The target is the PAS domain S-box protein from Geobacteraceae, and the binder is a nanobody.

Target sequence: MNDLNAQNQELERQNQQLLDAYAQLDRALAQYAELYDFAPVGYLTIGEGRRIEKVNLTCCTLLQRDRVVLLGMDFVELVAKQDRPALLDYLERLCCRKDGVECEVTLHNGTPVRLESAVSQQHRECRIVMLDVSRQRQVEGALRESEKRFKTLVEVTSDWVWEVNAEGVYTYASPKVFDLLGYTAEEVVGKTPFDFMPRREADRLLMIFGEFTARQEPFHNVENLNLRKDGREVLLETSGVPIFDADGVFCGFRGIDRDITHRLSRTEEA
Starting nanobody sequence: QVQLQESGGGLVQAGGSLRLSCAASGNTSSIYWMGWYRQAPGKEREFVAAILTNGLSGYADSVKGRFTISRDNAKNTVYLQMNSLKPEDTAVYYCASGWARYWGQGTQVTVSS

The structures described here are computed models, and the verdict on each variant comes from predicted interface quality, not from any measurement of affinity.

Trial 1 introduces the mutation p.Tyr59Phe, with residues numbered sequentially along each chain. Tyr59 lies in CDR2 of the nanobody and makes only marginal contact with the target's Met207. The prediction for p.Tyr59Phe is improved affinity for the target, and Phe59 is carried forward in the current lead. The new side chain is as peripheral as the old one, and a hydrogen bond from the binder's Asn54 to the target's Asp195 disappears from the model. The mutation removes only a hydroxyl group, and the contacts do not explain the gain.

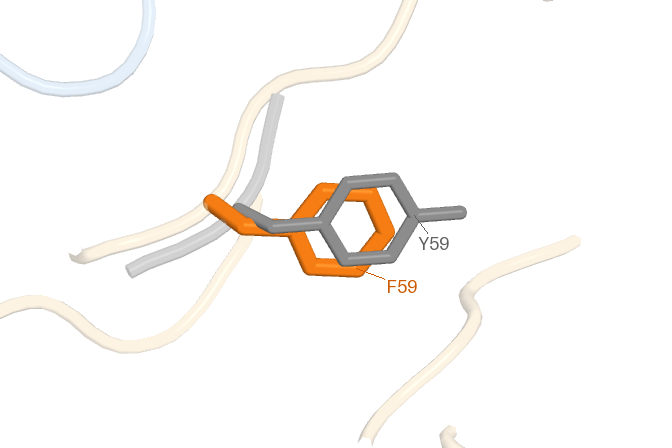
Close-up of p.Tyr59Phe, with the old side chain in gray and the new one in orange; no target residue (blue elsewhere) is close enough to be drawn. Dashes in these pictures mark polar contacts in a single prediction; some don't hold up in repeat predictions, and the text doesn't count them.

Trial 2 turns to the neighbouring CDR2 position with p.Gly58Thr. Gly58 of the binder lies at the edge of the contact with Asp203 and Leu206 of the target. Predicted binding strength for the p.Gly58Thr variant is lower than for the current lead, so Gly58 is retained. The model does not place Thr58 with any certainty. A plausible reading is that a side chain of this size is poorly accommodated where glycine has none.

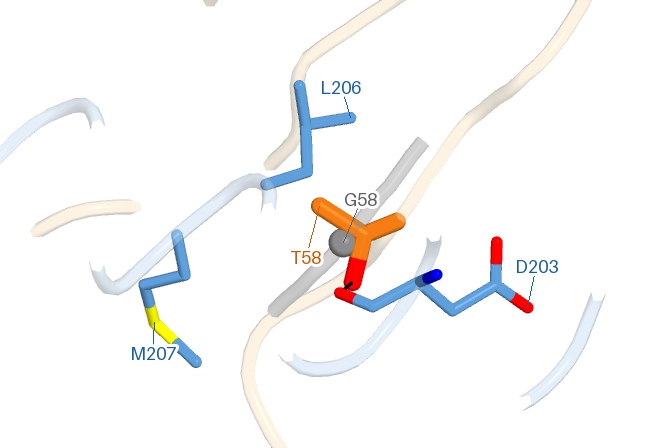
Close-up of p.Gly58Thr, with the target's Asp203, Leu206 and Met207.

Trial 3 moves to CDR3 with p.Trp99Met. Trp99 packs against the target's Glu167, Gly168, Phe194, Phe209 and Thr213, and its side chain hydrogen-bonds to the backbone of Glu167. The mutation appears highly beneficial to predicted binding, and Met99 enters the current lead. Met99 shares a backbone-to-backbone hydrogen bond with Ala166 and packs against Ala166, Glu167, Gly168, Thr213 and Phe253. Elsewhere, the backbone of Trp33 gains a hydrogen bond to Glu167, Ala50 packs against Leu206, and the salt bridge between Arg101 and Glu167 is lost. The likely reason is that a slimmer hydrophobic side chain suits this surface better than a bulky aromatic one.

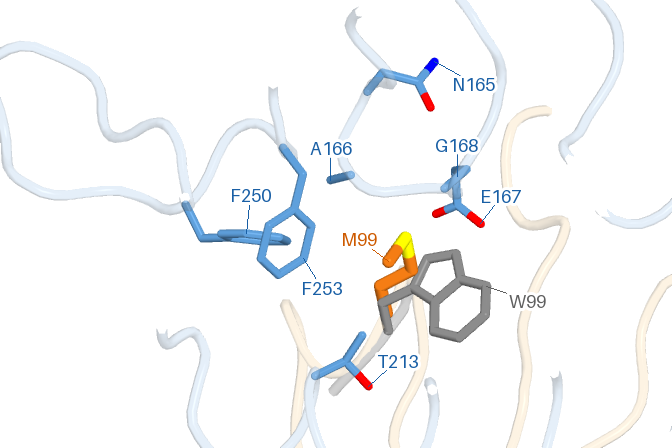
Close-up of p.Trp99Met, with the target's Asn165, Ala166, Glu167, Gly168, Thr213, Phe250 and Phe253.

Trial 4 tests the next CDR3 residue with p.Ala100Asn. Ala100 offers the target a hydrogen bond from its backbone to Gln216. With p.Ala100Asn, the binder is predicted to bind the target much less tightly, and the current lead keeps Ala100. Asn100 packs against Thr213 and hydrogen-bonds to both its side chain and its backbone, yet the binder's Tyr32 loses its packing on Glu167 and Leu56 loses its packing on Leu206. The new polar contacts apparently do not repay the cost of a larger, polar side chain here.

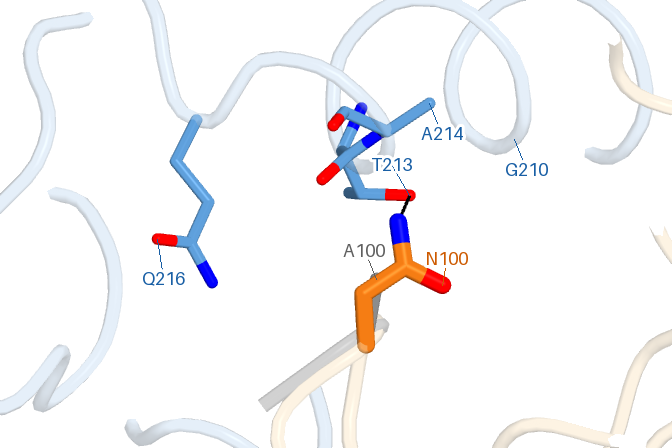
Close-up of p.Ala100Asn, with the target's Gly210, Thr213, Ala214 and Gln216.

Trial 5 concerns p.Arg101Gly, also in CDR3. Arg101 packs against Ala166 and Phe250 of the target, and its side chain hydrogen-bonds to the backbone of Phe250. The p.Arg101Gly mutation is predicted to weaken affinity for the target, and Arg101 stays. Gly101 makes only slight contact with Ala166 and Glu167. In CDR1, the backbone hydrogen bonds from Tyr32 and Trp33 to Glu167 also vanish, while Tyr32 shifts its packing from Glu167 to Val169. The loss probably reflects the removal of a long, positively charged side chain that glycine cannot replace.

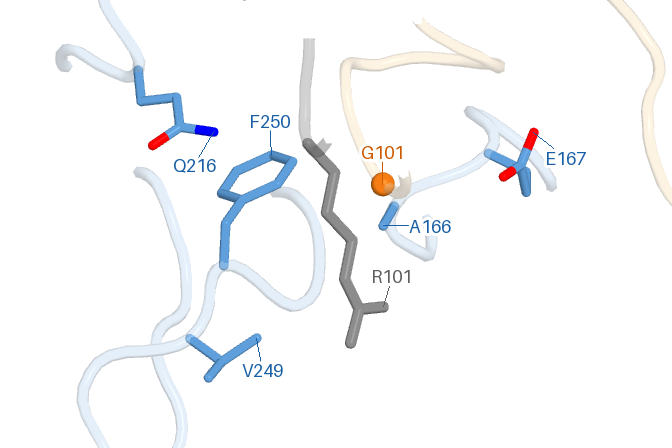
Close-up of p.Arg101Gly, with the target's Ala166, Glu167, Gln216, Val249 and Phe250.

Trial 6 returns to CDR2 with p.Phe59His. Phe59 sits at the periphery, with little more than a passing contact to the target's Met207. Predicted binding strength for the p.Phe59His variant is about level with that of the current lead, which therefore keeps Phe59. His59 occupies the same marginal place near Met207. With so little contact before or after, a near-neutral result is unsurprising.

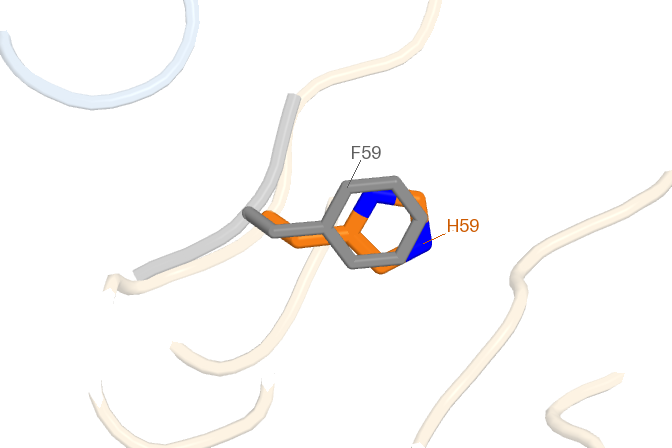
Close-up of p.Phe59His; no target residue is close enough to be drawn.

Trial 7 examines CDR1 through p.Tyr32Asn. Tyr32 packs against the target's Glu167 and Thr192, and its backbone hydrogen-bonds to Glu167. The mutation appears beneficial to predicted binding, and Asn32 joins the current lead. Asn32 keeps the backbone hydrogen bond and the packing on Glu167, adds a side-chain hydrogen bond to the backbone of Glu167, and gives up Thr192. Trp33 now packs against Phe209 and Met99 against Phe250, although Ala50 loses Leu206 and Met99 loses Glu167. A compact polar side chain seems well matched to the polar surroundings of Glu167.

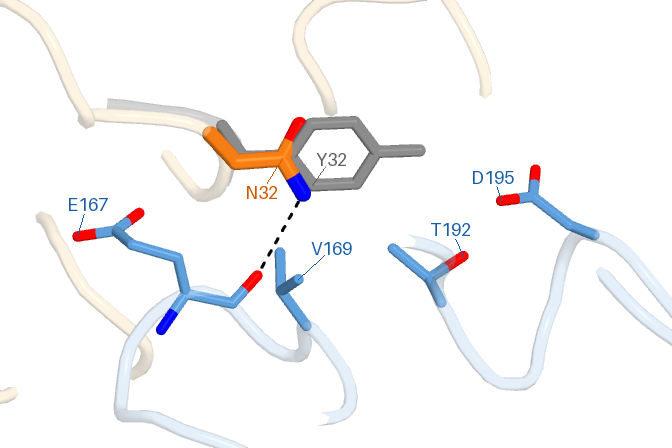
Close-up of p.Tyr32Asn, with the target's Glu167, Val169, Thr192 and Asp195.

Trial 8 shortens a CDR2 side chain with p.Leu56Ala. Leu56 packs against Phe194, Arg199, Ala202 and Leu206 of the target. With p.Leu56Ala, the binder is predicted to bind the target less tightly, and Leu56 remains. Ala56 packs only against Arg199, and Trp33 loses its packing on Phe194 and Leu206. New backbone hydrogen bonds from Ser57 to Asp203 and from Gly98 to Glu167 do not compensate. The smaller side chain probably buries too little hydrophobic surface.

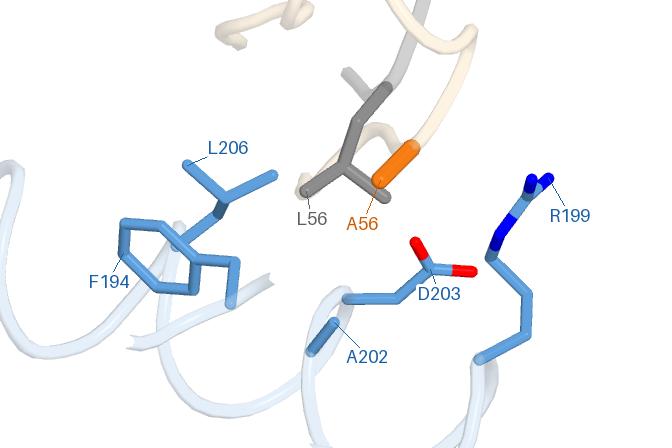
Close-up of p.Leu56Ala, with the target's Phe194, Arg199, Ala202, Asp203 and Leu206.

Trial 9 places a side chain at the start of CDR3 with p.Gly98Asn. Gly98 grazes the target's Ala166, Glu167 and Phe250. The p.Gly98Asn mutation is predicted to weaken affinity for the target, so the current lead is unchanged. Asn98 packs against Ala166 and Glu167 and hydrogen-bonds to Glu167, but Trp33 loses its packing on Phe194, Leu206 and Phe209. The added bulk may disturb the neighbouring hydrophobic contacts by more than the new hydrogen bond is worth.

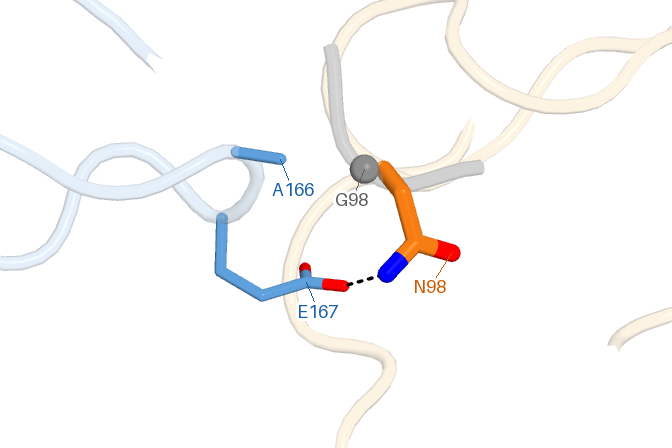
Close-up of p.Gly98Asn, with the target's Ala166 and Glu167.

Trial 10 revisits CDR2 with p.Gly58Ile. Gly58 still lies at the margin, near the target's Asp203 and Leu206. Predicted binding strength for the p.Gly58Ile variant is far lower than for the current lead, and glycine is kept. As with threonine, the model gives no trustworthy placement for the new side chain. Size is the likely obstacle, since both the polar threonine and the greasier isoleucine are disfavoured.

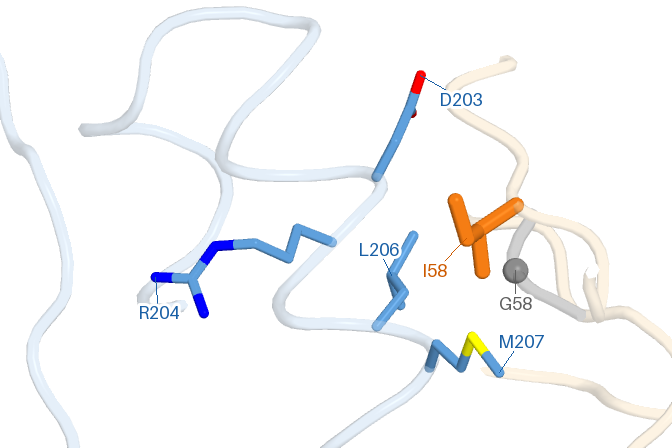
Close-up of p.Gly58Ile, with the target's Asp203, Arg204, Leu206 and Met207.

Trial 11 restores the original CDR3 aromatic residue with p.Met99Trp, now alongside Asn32. Met99 packs against the target's Ala166, Gly168, Thr213, Phe250 and Phe253 and shares a backbone-to-backbone hydrogen bond with Ala166. The mutation appears detrimental to predicted binding, and Met99 is retained. Trp99 keeps all of these contacts and adds Val164, but Trp33 loses its packing on Phe194, Leu206 and Phe209. This agrees with the earlier inference that the bulk of tryptophan is poorly suited to this position.

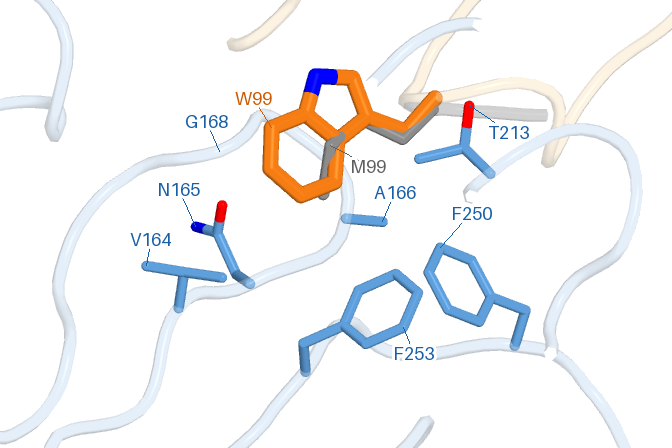
Close-up of p.Met99Trp, with the target's Val164, Asn165, Ala166, Gly168, Thr213, Phe250 and Phe253.

Trial 12 exchanges charge for aromaticity with p.Arg101Phe. Arg101 packs against the target's Ala166, Val249 and Phe250. With p.Arg101Phe, the binder is predicted to bind the target much less tightly, and Arg101 stays in place. Phe101 packs against the same three residues, so lost packing at this position cannot be the cause. As with glycine, the positive charge is gone, which may matter on a surface that includes the acidic Glu167 and Asp245.

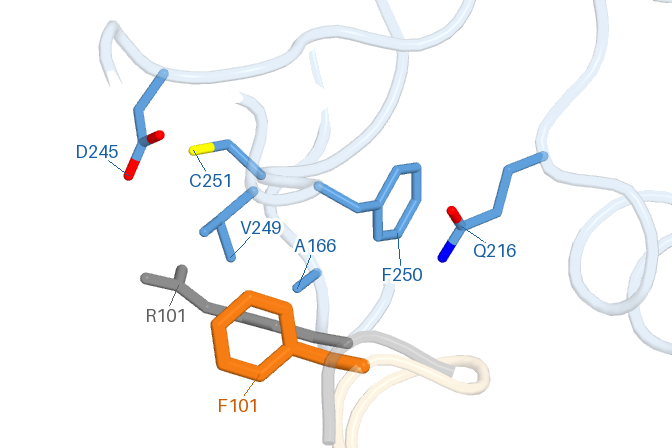
Close-up of p.Arg101Phe, with the target's Ala166, Gln216, Asp245, Val249, Phe250 and Cys251.

Trial 13 makes a polar replacement in CDR2 with p.Leu56Asn. Leu56 packs against Phe194, Arg199, Ala202 and Leu206 of the target. The p.Leu56Asn mutation is predicted to weaken affinity for the target, and the current lead keeps leucine. Asn56 hydrogen-bonds to Asp203 but loses all four packing contacts, and Trp33 again loses Phe194 and Leu206. A polar side chain is probably a poor substitute for leucine in this largely hydrophobic setting.

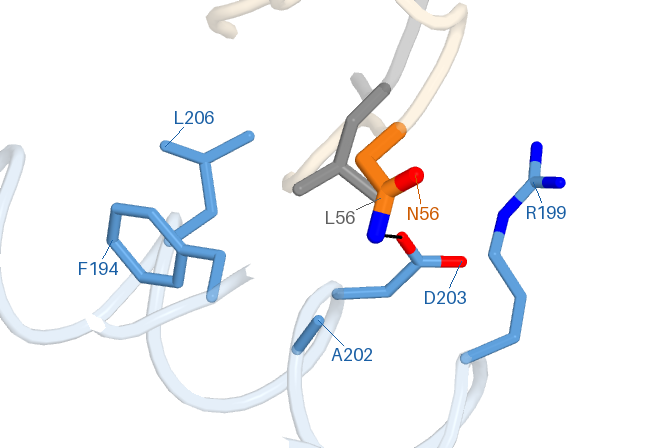
Close-up of p.Leu56Asn, with the target's Phe194, Arg199, Ala202, Asp203 and Leu206.

Trial 14 makes a subtler CDR2 change, p.Leu52Ile. Leu52 packs against the target's Phe194 and Leu206. Predicted binding strength for the p.Leu52Ile variant is lower than for the current lead, and Leu52 is kept. Ile52 has only loose contact with the same two residues, while Trp33 loses Phe194 and Phe209 and Arg101 loses Phe250. The two side chains are equally hydrophobic in kind, so the difference more likely lies in shape.

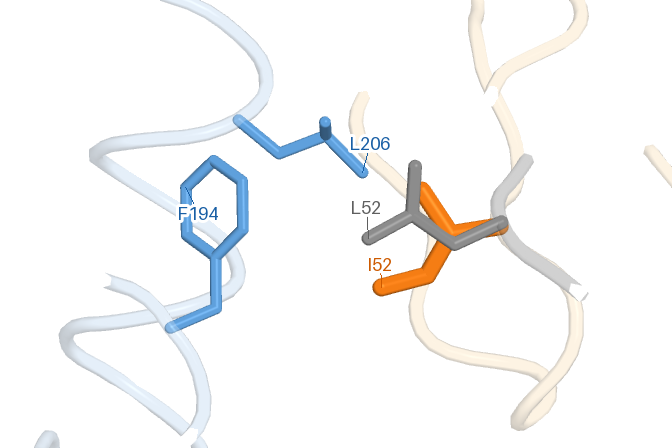
Close-up of p.Leu52Ile, with the target's Phe194 and Leu206.

Trial 15 concerns p.Ser57Met in CDR2. Ser57 lies at the fringe of the interface, near the target's Asp203 and Leu206. The mutation appears more or less inconsequential for predicted binding, and Ser57 remains. Met57 is equally marginal. Arg101 gains a salt bridge with Asp245 and Gly98 a backbone hydrogen bond to Glu167, while Trp33 loses its packing on Phe194; these changes may roughly offset one another.

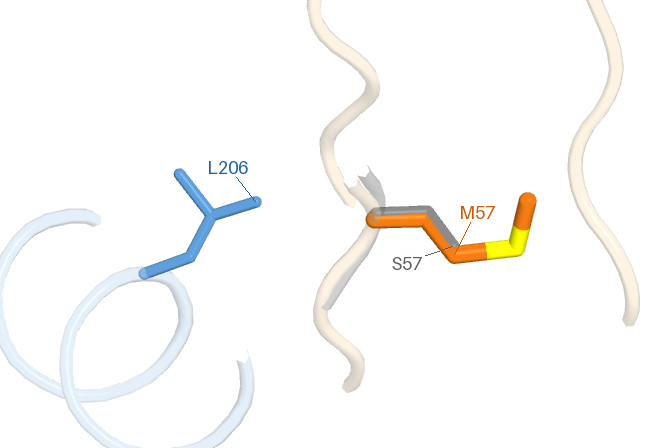
Close-up of p.Ser57Met, with the target's Leu206.

The best design overall is the lead established in trial 7, which carries p.Tyr32Asn/p.Tyr59Phe/p.Trp99Met. It is predicted to bind far more strongly than the starting nanobody, though whether it binds in reality is unknown.

Final nanobody sequence: QVQLQESGGGLVQAGGSLRLSCAASGNTSSINWMGWYRQAPGKEREFVAAILTNGLSGFADSVKGRFTISRDNAKNTVYLQMNSLKPEDTAVYYCASGMARYWGQGTQVTVSS

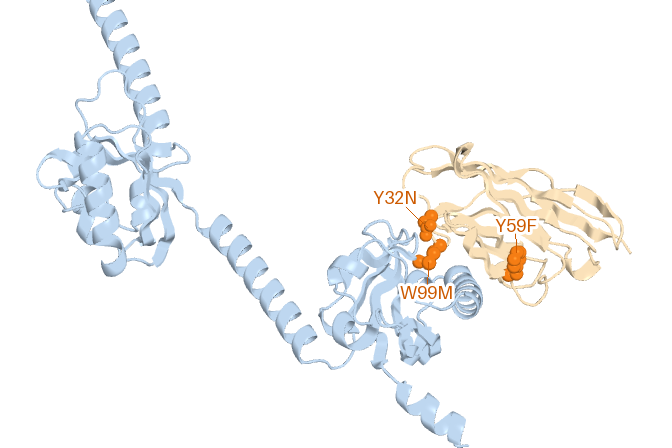
The whole final complex, with the target in pale blue, the binder in pale orange and the side chains that differ from the start as orange spheres.

Taken together, the predictions favor a binder that meets this target with a hydrophobic centre and a few well-placed polar groups. In CDR2, Leu52 and Leu56 cover the target's Phe194 and Leu206, and leucine is preferred to every replacement tried: isoleucine at position 52, alanine or asparagine at 56. Trp33 packs on the same region, and its contacts are often diminished in the weaker variants, although it is never itself mutated. In CDR3, position 99 favors the slim, hydrophobic methionine over tryptophan, in two different backgrounds. Position 101 favors arginine; neither glycine nor phenylalanine serves, which points to its charge, though not conclusively. In CDR1, asparagine at position 32 is preferred to tyrosine beside Glu167.

Small residues matter as well. Gly58 is best left without a side chain, and the single substitutions tried at Gly98 and Ala100 suggest the same caution there, even when asparagine gains hydrogen bonds. Positions 57 and 59 lie at the edge and tolerate change, although phenylalanine is favored over tyrosine at 59 for reasons the contacts do not reveal. What to avoid, then, is bulk at the tight positions, polarity or lost volume at the leucines, and the assumption that a new hydrogen bond must improve the whole.